The starting design is a 65-residue minibinder whose three helices lie against the strands and loops of its target, a DUF4402 domain-containing protein from Roseospirillum parvum.

Target sequence: MWLALGVFLGAPALAGEPGSASASGRASATVLPAPLQTQERHPLFLGQVITGPAGGWVEARPNAGVDFGGAAWPLAGRSVFRPARYRIVGQPGAGYRVDAGPIQTKQWAAPSGREPVVETLFFWSENAAREGAQGILDRQGEDTLLVGARLDLKGPGLLGVWVGSIELTVGYD

Starting binder: MSVKEQIRRAVGGDIRKDPDAYAAMLDEGAEDIAPLLDDEELEELQELHEATMEVVEDIKEEQAQ

Predicted starting complex, target first:
């Protein structure tokens, strides 16, 4: 078994959850929401970007294609992008928010001093069908959350294959 | 411009500094990330790895003349 588990080691920090606070103030019936869970199905995958000496950027949005700027362009006219994918499970119909923690990265070729910099993460809840760090659980209590990124690239260089695993914290709205 | 010409333009300078070290980095990197990739992504990595290693060998031959 060669895969390291993407273990979410942070203690669940449930103190101050918005949903729990609002529920406690109104009880004629007390129902606790189902625990909110996340599971990484696939890490973020991006690659095959050429960067000239002036540097550049690549921006891969979870529901769209890949854009390039500065002195960055796709190797042989193509790039590789696969958004990170998470299964979110919890209370049917509930809204939730996402906070990104540390990102663990791996690269095929990583020359010292020119590592890509993650400038921004992008989130897309399939149920909510809009970009943003908020999602909605369906009637089965499930959602798929996609994650993309903007990377700043030093040049000259080749971003052959870059993989990012993001630790996510989710909470009810 | 061909795939190899683009690769050489991007990383040829790094390769020239130490071609054997660059090749070792590529092998180690591939081993490190391969378990995270699906079959299509692995195929893409293999093609890219092969093309880049050809550039490494071409540069080694040029330096040895």
């Amino acid at each position: 078994m060669w895969l390291a588990l993407g273990v979410f080691l942070g203690a669940p920090a449930l103190a101050g959850e918005p949903g729990s606070a609002s529920a406690s103030g109104r009880a004629s019936a007390t129902v606790l929401p189902a625990p909110l869970q996340t599971q990484e199905r696939h890490p973020l995958f991006l690659g095959q970007v050429i960067t000239g000496p002036a540097g550049g950027w690549v921006e891969a949005r979870p529901n769209a294609g890949v854009d390039f700027g500065g002195a960055a362009w796709p190797l042989a006219g193509r790039s590789v992008f696969r958004p990170a994918r998470y299964r979110i499970v919890g209370q049917p119909g509930a809204g939730y928010r996402v906070d990104a923690g540390p990102i663990q990265t791996k690269q095929w070729a990583a020359p010292s001093g020119r590592e890509p910099v993650v400038e921004t993460l992008f989130f897309w809840s399939e149920n909510a069908a809009r970009e943003g760090a908020q999602g909605i659980l369906d009637r089965q209590g499930e959602d798929t959350l996609l994650v993309g990124a903007r990377l700043d690239l030093k040049g000259p260089g080749l971003l052959g294959v870059w993989v990012g695993s993001i630790e996510l914290t989710v909470g009810y709205d | 411009m061909s795939v190899k010409e683009q690769i050489r333009r991007a990383v040829g300078g790094d390769i020239r500094k130490d071609p054997d070290a660059y090749a070792a980095m590529l092998d180690e990197g591939a081993e490190d990330i391969a378990p995270l990739l699906d079959d299509e992504e692995l195929e893409e990595l293999q093609e890219l790895h092969e093309a880049t290693m050809e550039v490494v060998e071409d540069i080694k031959e040029e330096q040895a003349q």

Helix 1 rests against the target's I50, L75 and G157. Helices 2 and 3 gather around the target's W108 and V161, while acidic binder side chains pair with its R78, R82, K106 and R114. All structures and binding outcomes here are computational estimates, and none has been measured.

## D14W and E44D

The binder's D14, in helix 1, forms a salt bridge with target R114, while its E44, in helix 3, bonds to target Q48 and R78. Is the binder improved by D14W with E44D? It appears not: predicted binding is about the same, so the starting design remains the current lead.

The tryptophan lies against target P111 and R114, and the shorter aspartate keeps R78 but loses Q48. New packing may offset the lost polar contacts.

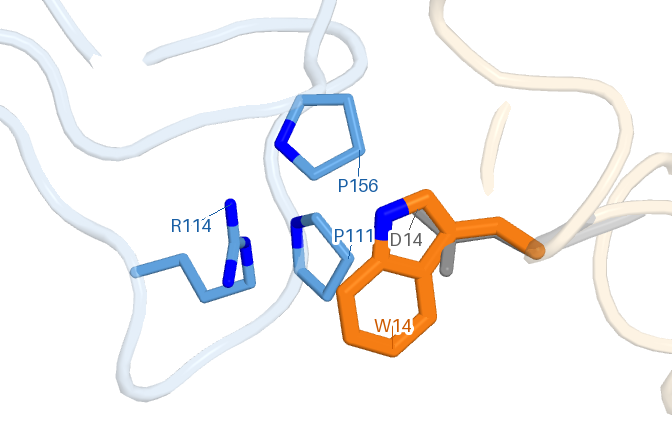
D14W, with the old side chain in gray, the new one in orange, and target P111, R114 and P156 in blue. These views use one predicted model apiece and draw its polar contacts as dashes; the text goes by what most predictions agree on, which may be fewer bonds.

## Q6N and L37R

Binder Q6, in helix 1, touches target I50 and L75 and hydrogen-bonds to the backbone of A76. Binder L37, in a loop, meets target F45. Is Q6N with L37R bad news for binding? Yes, the prediction is far worse.

Asparagine keeps only I50, while arginine still touches F45. The cost could come from shorter reach, a charge on a hydrophobic patch, or both.

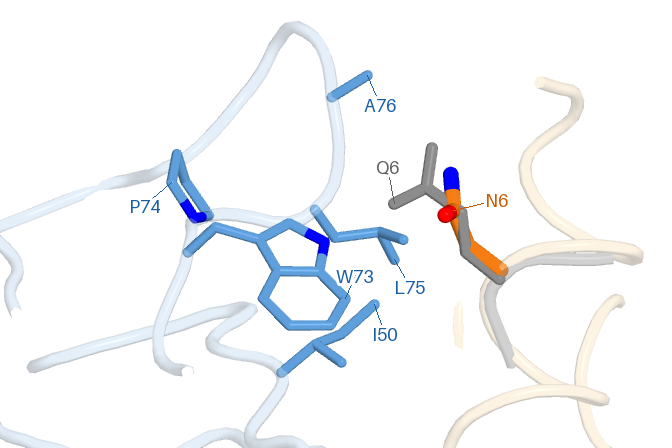
Q6N beside target I50, L75 and A76.

## D14E and L48E

Binder D14 pairs with target R114, and binder L48, in helix 3, covers target W108 and G160. Does the variant with D14E and L48E outperform the current lead? No, it is predicted to underperform badly.

E14 finds no stable partner. E48 hydrogen-bonds to target Q48 and touches L75 and W108, while binder E44 loses its polar contacts. Partly burying a charge is probably costly, though the broken salt bridges may matter too.

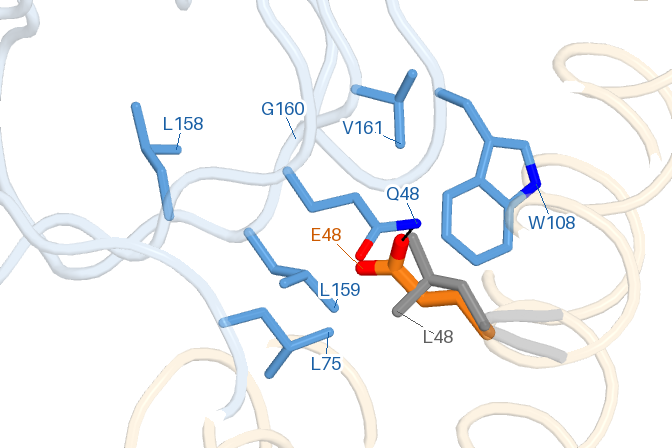
L48E among target Q48, L75, W108 and G160.

## L37M and L48V

The binder's L37 leans on target F45, and its L48 on target W108 and G160. Do L37M and L48V improve it? It appears not; predicted binding worsens.

Methionine keeps F45, and valine touches target Q48, L75 and W108. Elsewhere in helix 3, L45 loses target V161 and T52 loses W108, suggesting that even conservative swaps can unsettle nearby packing.

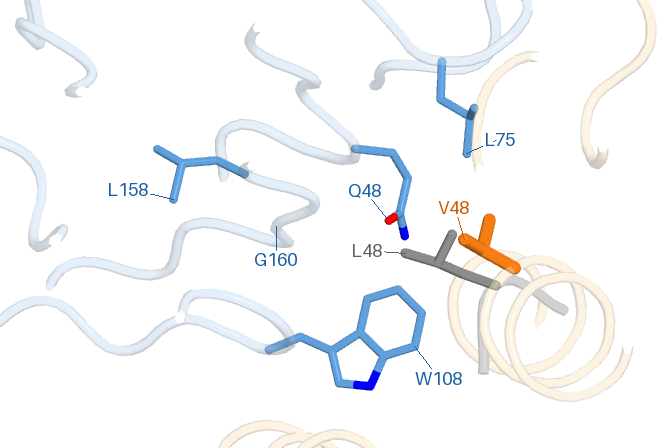
L48V with target Q48, L75, W108 and G160.

## Q6R and I33M

Binder Q6 bonds to the target's A76 backbone, and binder I33, in helix 2, nestles among target K106, Q107, W108 and V161. Are Q6R and I33M bad news? Yes, the pair is expected to bind less well.

Arginine retains only target L75. Methionine gains target W162 and V163 but leaves K106, as does binder D32. Losses at either site could explain the decline.

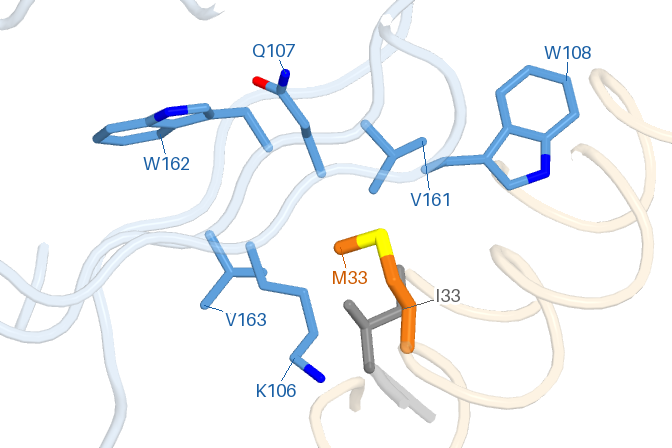
I33M between target K106 to W108 and V161 to V163.

## D14N

Binder D14 offers its negative charge to target R114. Does D14N outperform the current lead? No, it underperforms in the prediction.

Asparagine is similar in size but neutral, and makes no lasting target contact. Engaging R114 seems useful, whether through charge or, perhaps, the packing that tryptophan supplies.

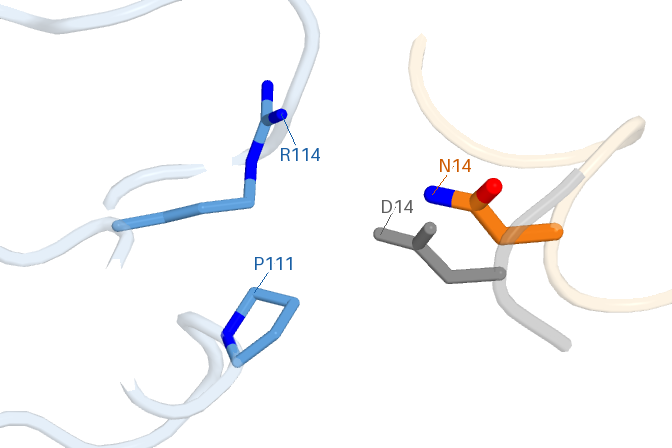
D14N near target P111 and R114.

## Q6E

Binder Q6 sits against target I50 and L75 and reaches the A76 backbone. Is the binder improved by Q6E? It appears so: predicted binding is better, and this design becomes the current lead.

Glutamate gives up I50 but keeps L75 and the backbone bond. The contacts alone don't explain the gain, though a charged group with the same reach may accept that hydrogen bond more strongly.

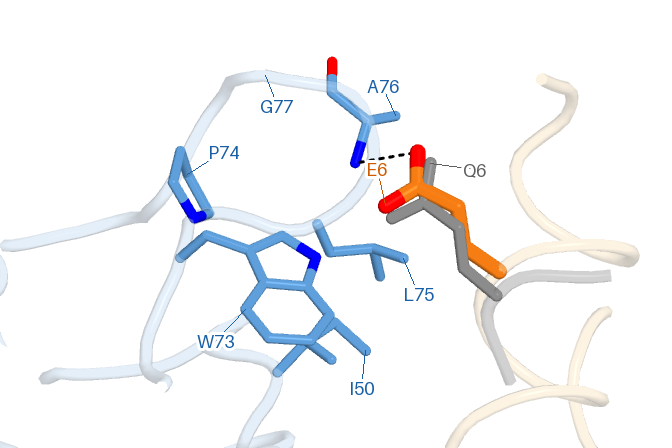
Q6E alongside target I50, W73, L75 and A76.

## E6N

The binder's new E6 holds target L75 and the A76 backbone. Is E6N bad news for binding? Yes, computed binding weakens, so glutamate stays.

Asparagine touches L75 and hydrogen-bonds to target W73, but misses A76. Being shorter and uncharged, it probably cannot do glutamate's job.

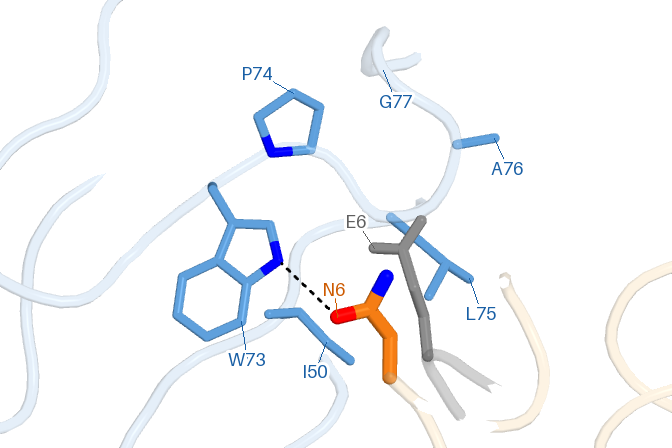
E6N next to target W73, L75 and A76.

## G29L and E41L

Binder G29, in helix 2, only grazes target Q107 and W108. Binder E41, in helix 3, touches target F45 and bonds to H42 and R82. Does G29L with E41L outperform the current lead? Yes, it is predicted to bind better, and both swaps carry forward.

L29 rests on W108, and L41 on F45 and R82. Added hydrophobic contact plausibly outweighs the losses, which include binder D14's salt bridge, but neither swap can be credited alone.

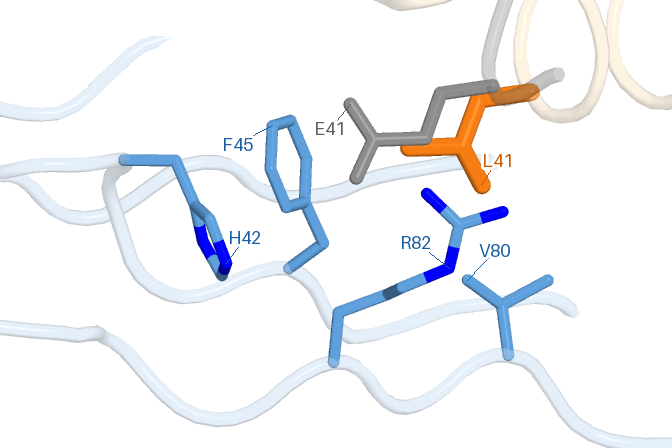
E41L amid target H42, F45, V80 and R82.

## E6F and I33L

Binder E6 now engages target W73, L75 and A76, while binder I33 meets target K106, Q107, V161 and V163. Is the binder improved by E6F with I33L? It appears not; predicted binding is far worse.

The binder cannot be placed reliably, so there are no new contacts to interpret. Phenylalanine cannot make glutamate's hydrogen bonds, and leucine branches differently from isoleucine; either might be responsible.

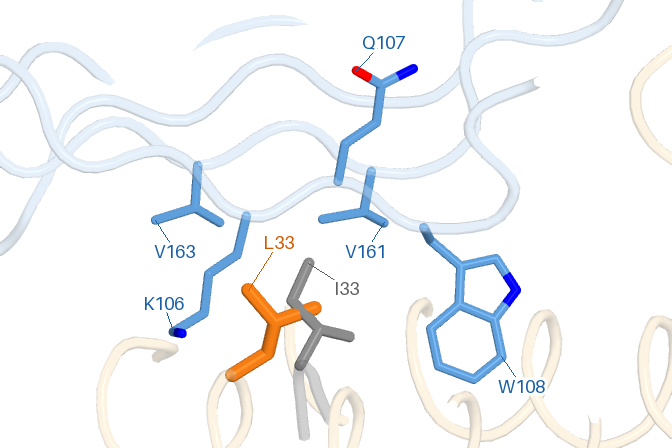
I33L with target K106, Q107, W108, V161 and V163.

## L36D

Binder L36, at the end of helix 2, lies against target K106 and V163. Is L36D bad news? No, it's good news for predicted binding, and this design becomes the current lead.

Aspartate keeps both contacts and takes over the K106 salt bridge from binder D32. Binder D14 regains target R114, and binder I7 and M25 pick up target L158 and P111. An acid probably suits this spot because it complements the lysine's charge.

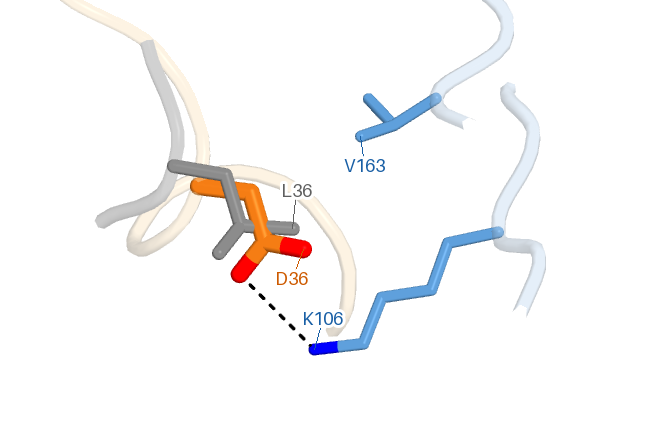
L36D beside target K106 and V163.

## I7K and D32A

Binder I7, in helix 1, touches target L158. Binder D32, in helix 2, rests on target K106 and shares a backbone hydrogen bond with it. Does I7K with D32A outperform the current lead? No, it falls far behind in predicted binding.

No trustworthy arrangement of the complex emerges. A lysine at a hydrophobic contact and the loss of an acid near K106 are both possible causes.

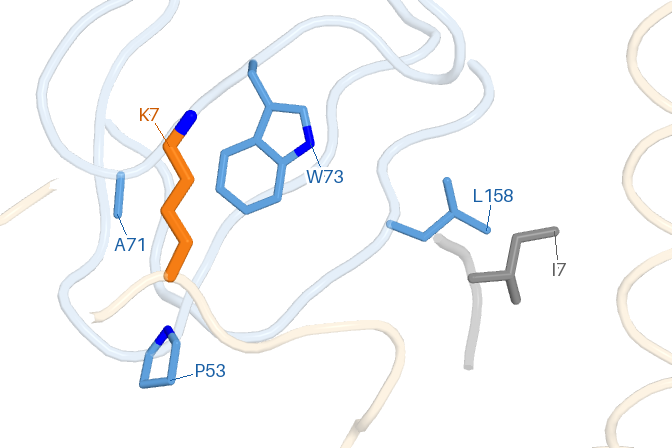
I7K, laid onto the earlier design's pose, near target P53, A71, W73 and L158.

## I33Y

Binder I33 fits between target K106, Q107, V161 and V163. Does I33Y improve the binder? It appears not; modelled binding worsens sharply.

Tyrosine trades those partners for target W108, and binder D32, L37 and L41 also lose contacts. The ring is probably too bulky for the space that isoleucine fills.

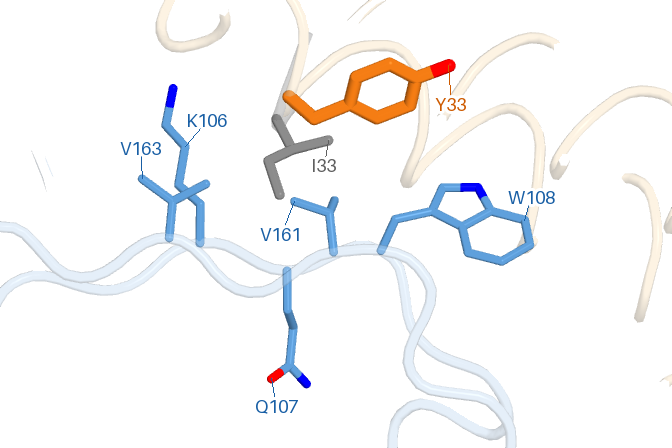
I33Y among target K106, Q107, W108, V161 and V163.

## D36G

Binder D36 forms a salt bridge with target K106 and touches V163. Is D36G bad news? Yes, binding is expected to weaken.

Glycine merely brushes target F45, and binder D32 resumes the K106 salt bridge without rescuing the result. Losing the side chain probably costs packing, and glycine may also loosen the helix end.

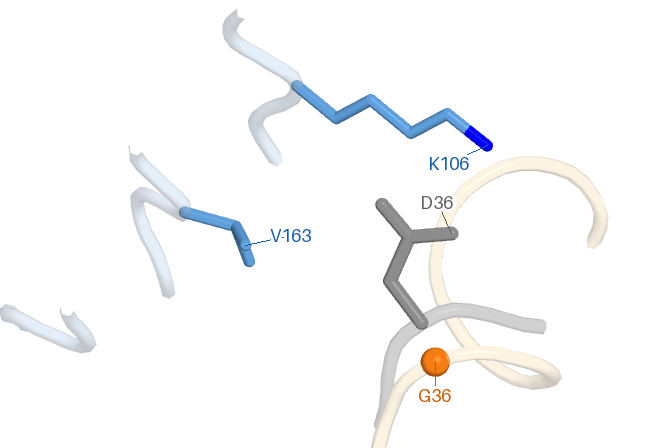
D36G facing target K106 and V163.

## L41W

Binder L41 covers target F45, V80 and R82. Does L41W outperform the current lead? No, they are predicted to perform alike, so leucine stays.

Tryptophan keeps those partners and adds target L46 and V161, while binder D36 loses target V163. The site seems to have room for a large hydrophobic group without rewarding it.

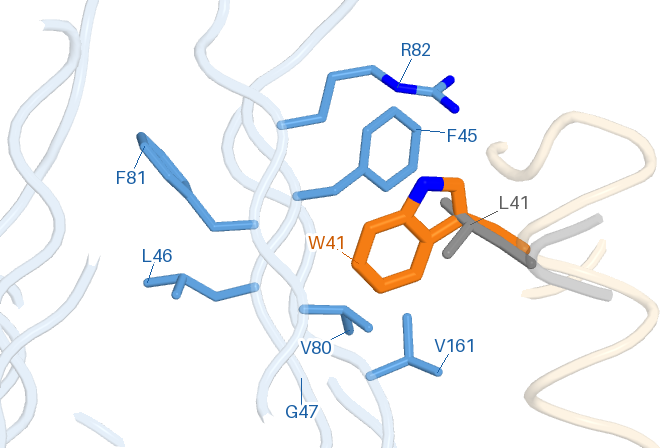
L41W against target F45, L46, V80, R82 and V161.

## E6N in a new setting

Binder E6 touches target L75 and hydrogen-bonds to W73 and the A76 backbone. With L29, D36 and L41 now in the binder, is E6N an improvement? It appears not; predicted binding again worsens.

Asparagine contacts target I50 and L75 but makes neither hydrogen bond, supporting the idea that reach and charge matter here.

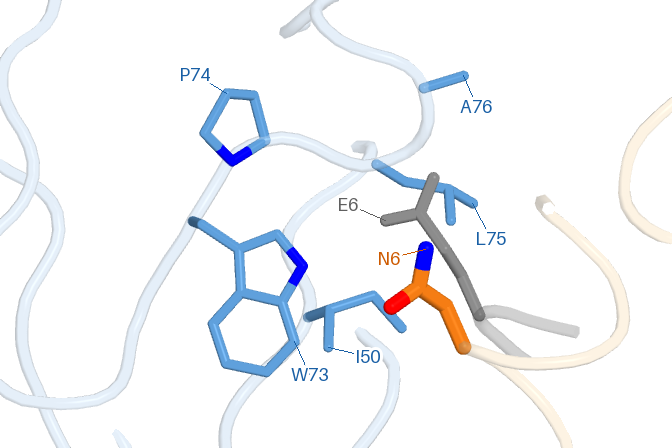
E6N with target I50, W73, L75 and A76.

## L45P

Binder L45, within helix 3, spans target W108 and V161. Is L45P bad news? Yes, computed binding is far worse.

Proline keeps only V161, and binder L29, L37 and L41 lose contacts too. Proline lacks the backbone hydrogen that a helix relies on, so it probably distorts helix 3 as well as giving up W108.

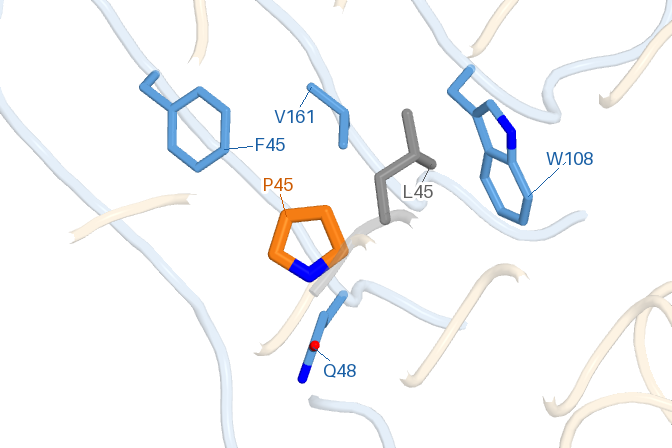
L45P near target F45, Q48, W108 and V161.

## D32Y and L41H

Binder D32 holds target K106, and binder L41 sits on target F45, V80 and R82. Does D32Y with L41H outperform the current lead? No, it is predicted to underperform by a wide margin.

The binder's placement is too uncertain to assign contacts. Tyrosine might crowd K106, or histidine might be too polar for the F45 patch.

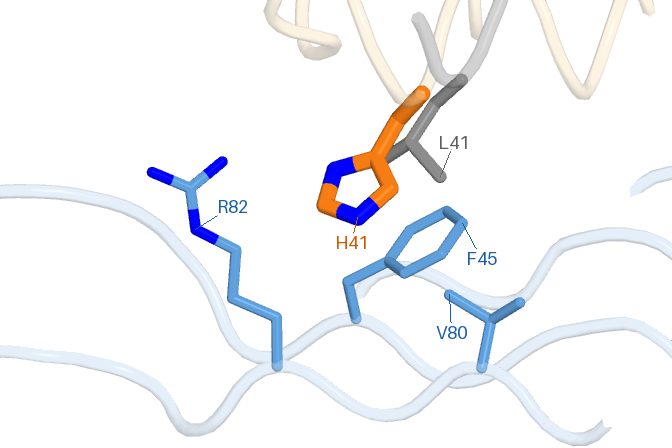
L41H beside target F45, V80 and R82.

## E6K

Binder E6 lies on target L75 and bonds to W73 and the A76 backbone. Is the binder improved by E6K? It appears not; predicted binding drops steeply.

Lysine touches target I50 and L75 and bonds to the L75 backbone instead. Its side chain donates hydrogen bonds where glutamate accepts them, which likely makes it a poor match for W73 and A76.

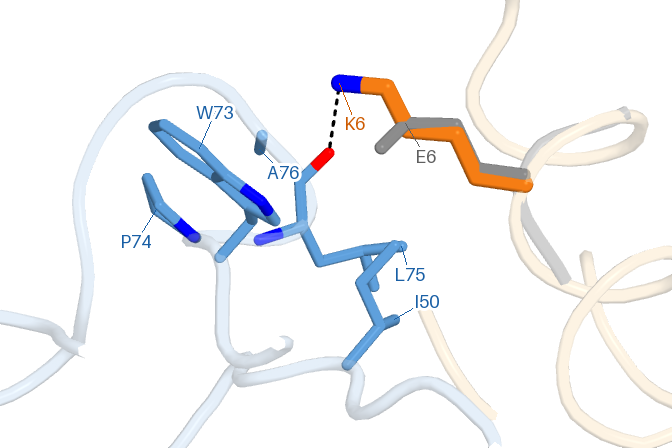
E6K alongside target I50, W73, L75 and A76.

## What this target wants

The best design overall carries Q6E, G29L, L36D and E41L. It is predicted to bind far better than the starting design, with a confidently modelled interface.

Final binder: MSVKEEIRRAVGGDIRKDPDAYAAMLDELAEDIAPDLDDELLEELQELHEATMEVVEDIKEEQAQ

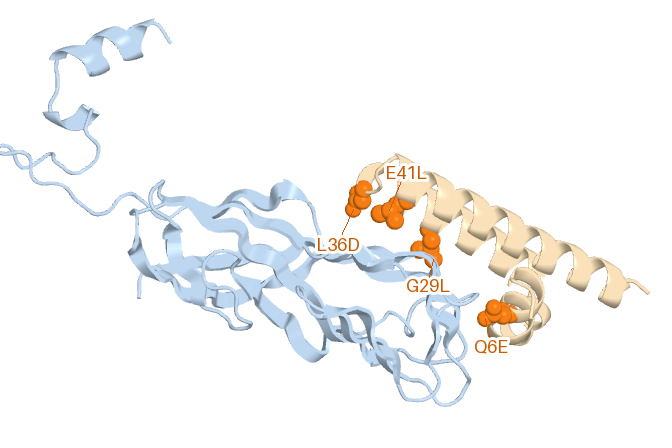
The whole final complex, with the target in pale blue, the binder in pale orange and the changed side chains as orange spheres.

The predictions favor a hydrophobic center. Binder L26, L29, L45 and L48 surround target W108, binder I33 fits against target V161 and V163, and binder L37 and L41 cover target F45. Tryptophan is tolerated at position 41 without any gain, and the leucines at 29 and 41 show their benefit as a pair.

Around that center, they favor well-placed acids on the binder: glutamate at 6 for target W73 and the A76 backbone, aspartate at 36 for target K106, and aspartate at 14 for target R114. Binder D38 and E40 also pair with target R82, though no swap tests them.

They disfavor asparagine or lysine at binder position 6, asparagine at 14, a bulky ring at 33, glycine at 36 and proline at 45. Charges at the hydrophobic positions 7, 37 and 48, and removal of the acid at 32, also look worth avoiding, although that evidence comes only from paired swaps.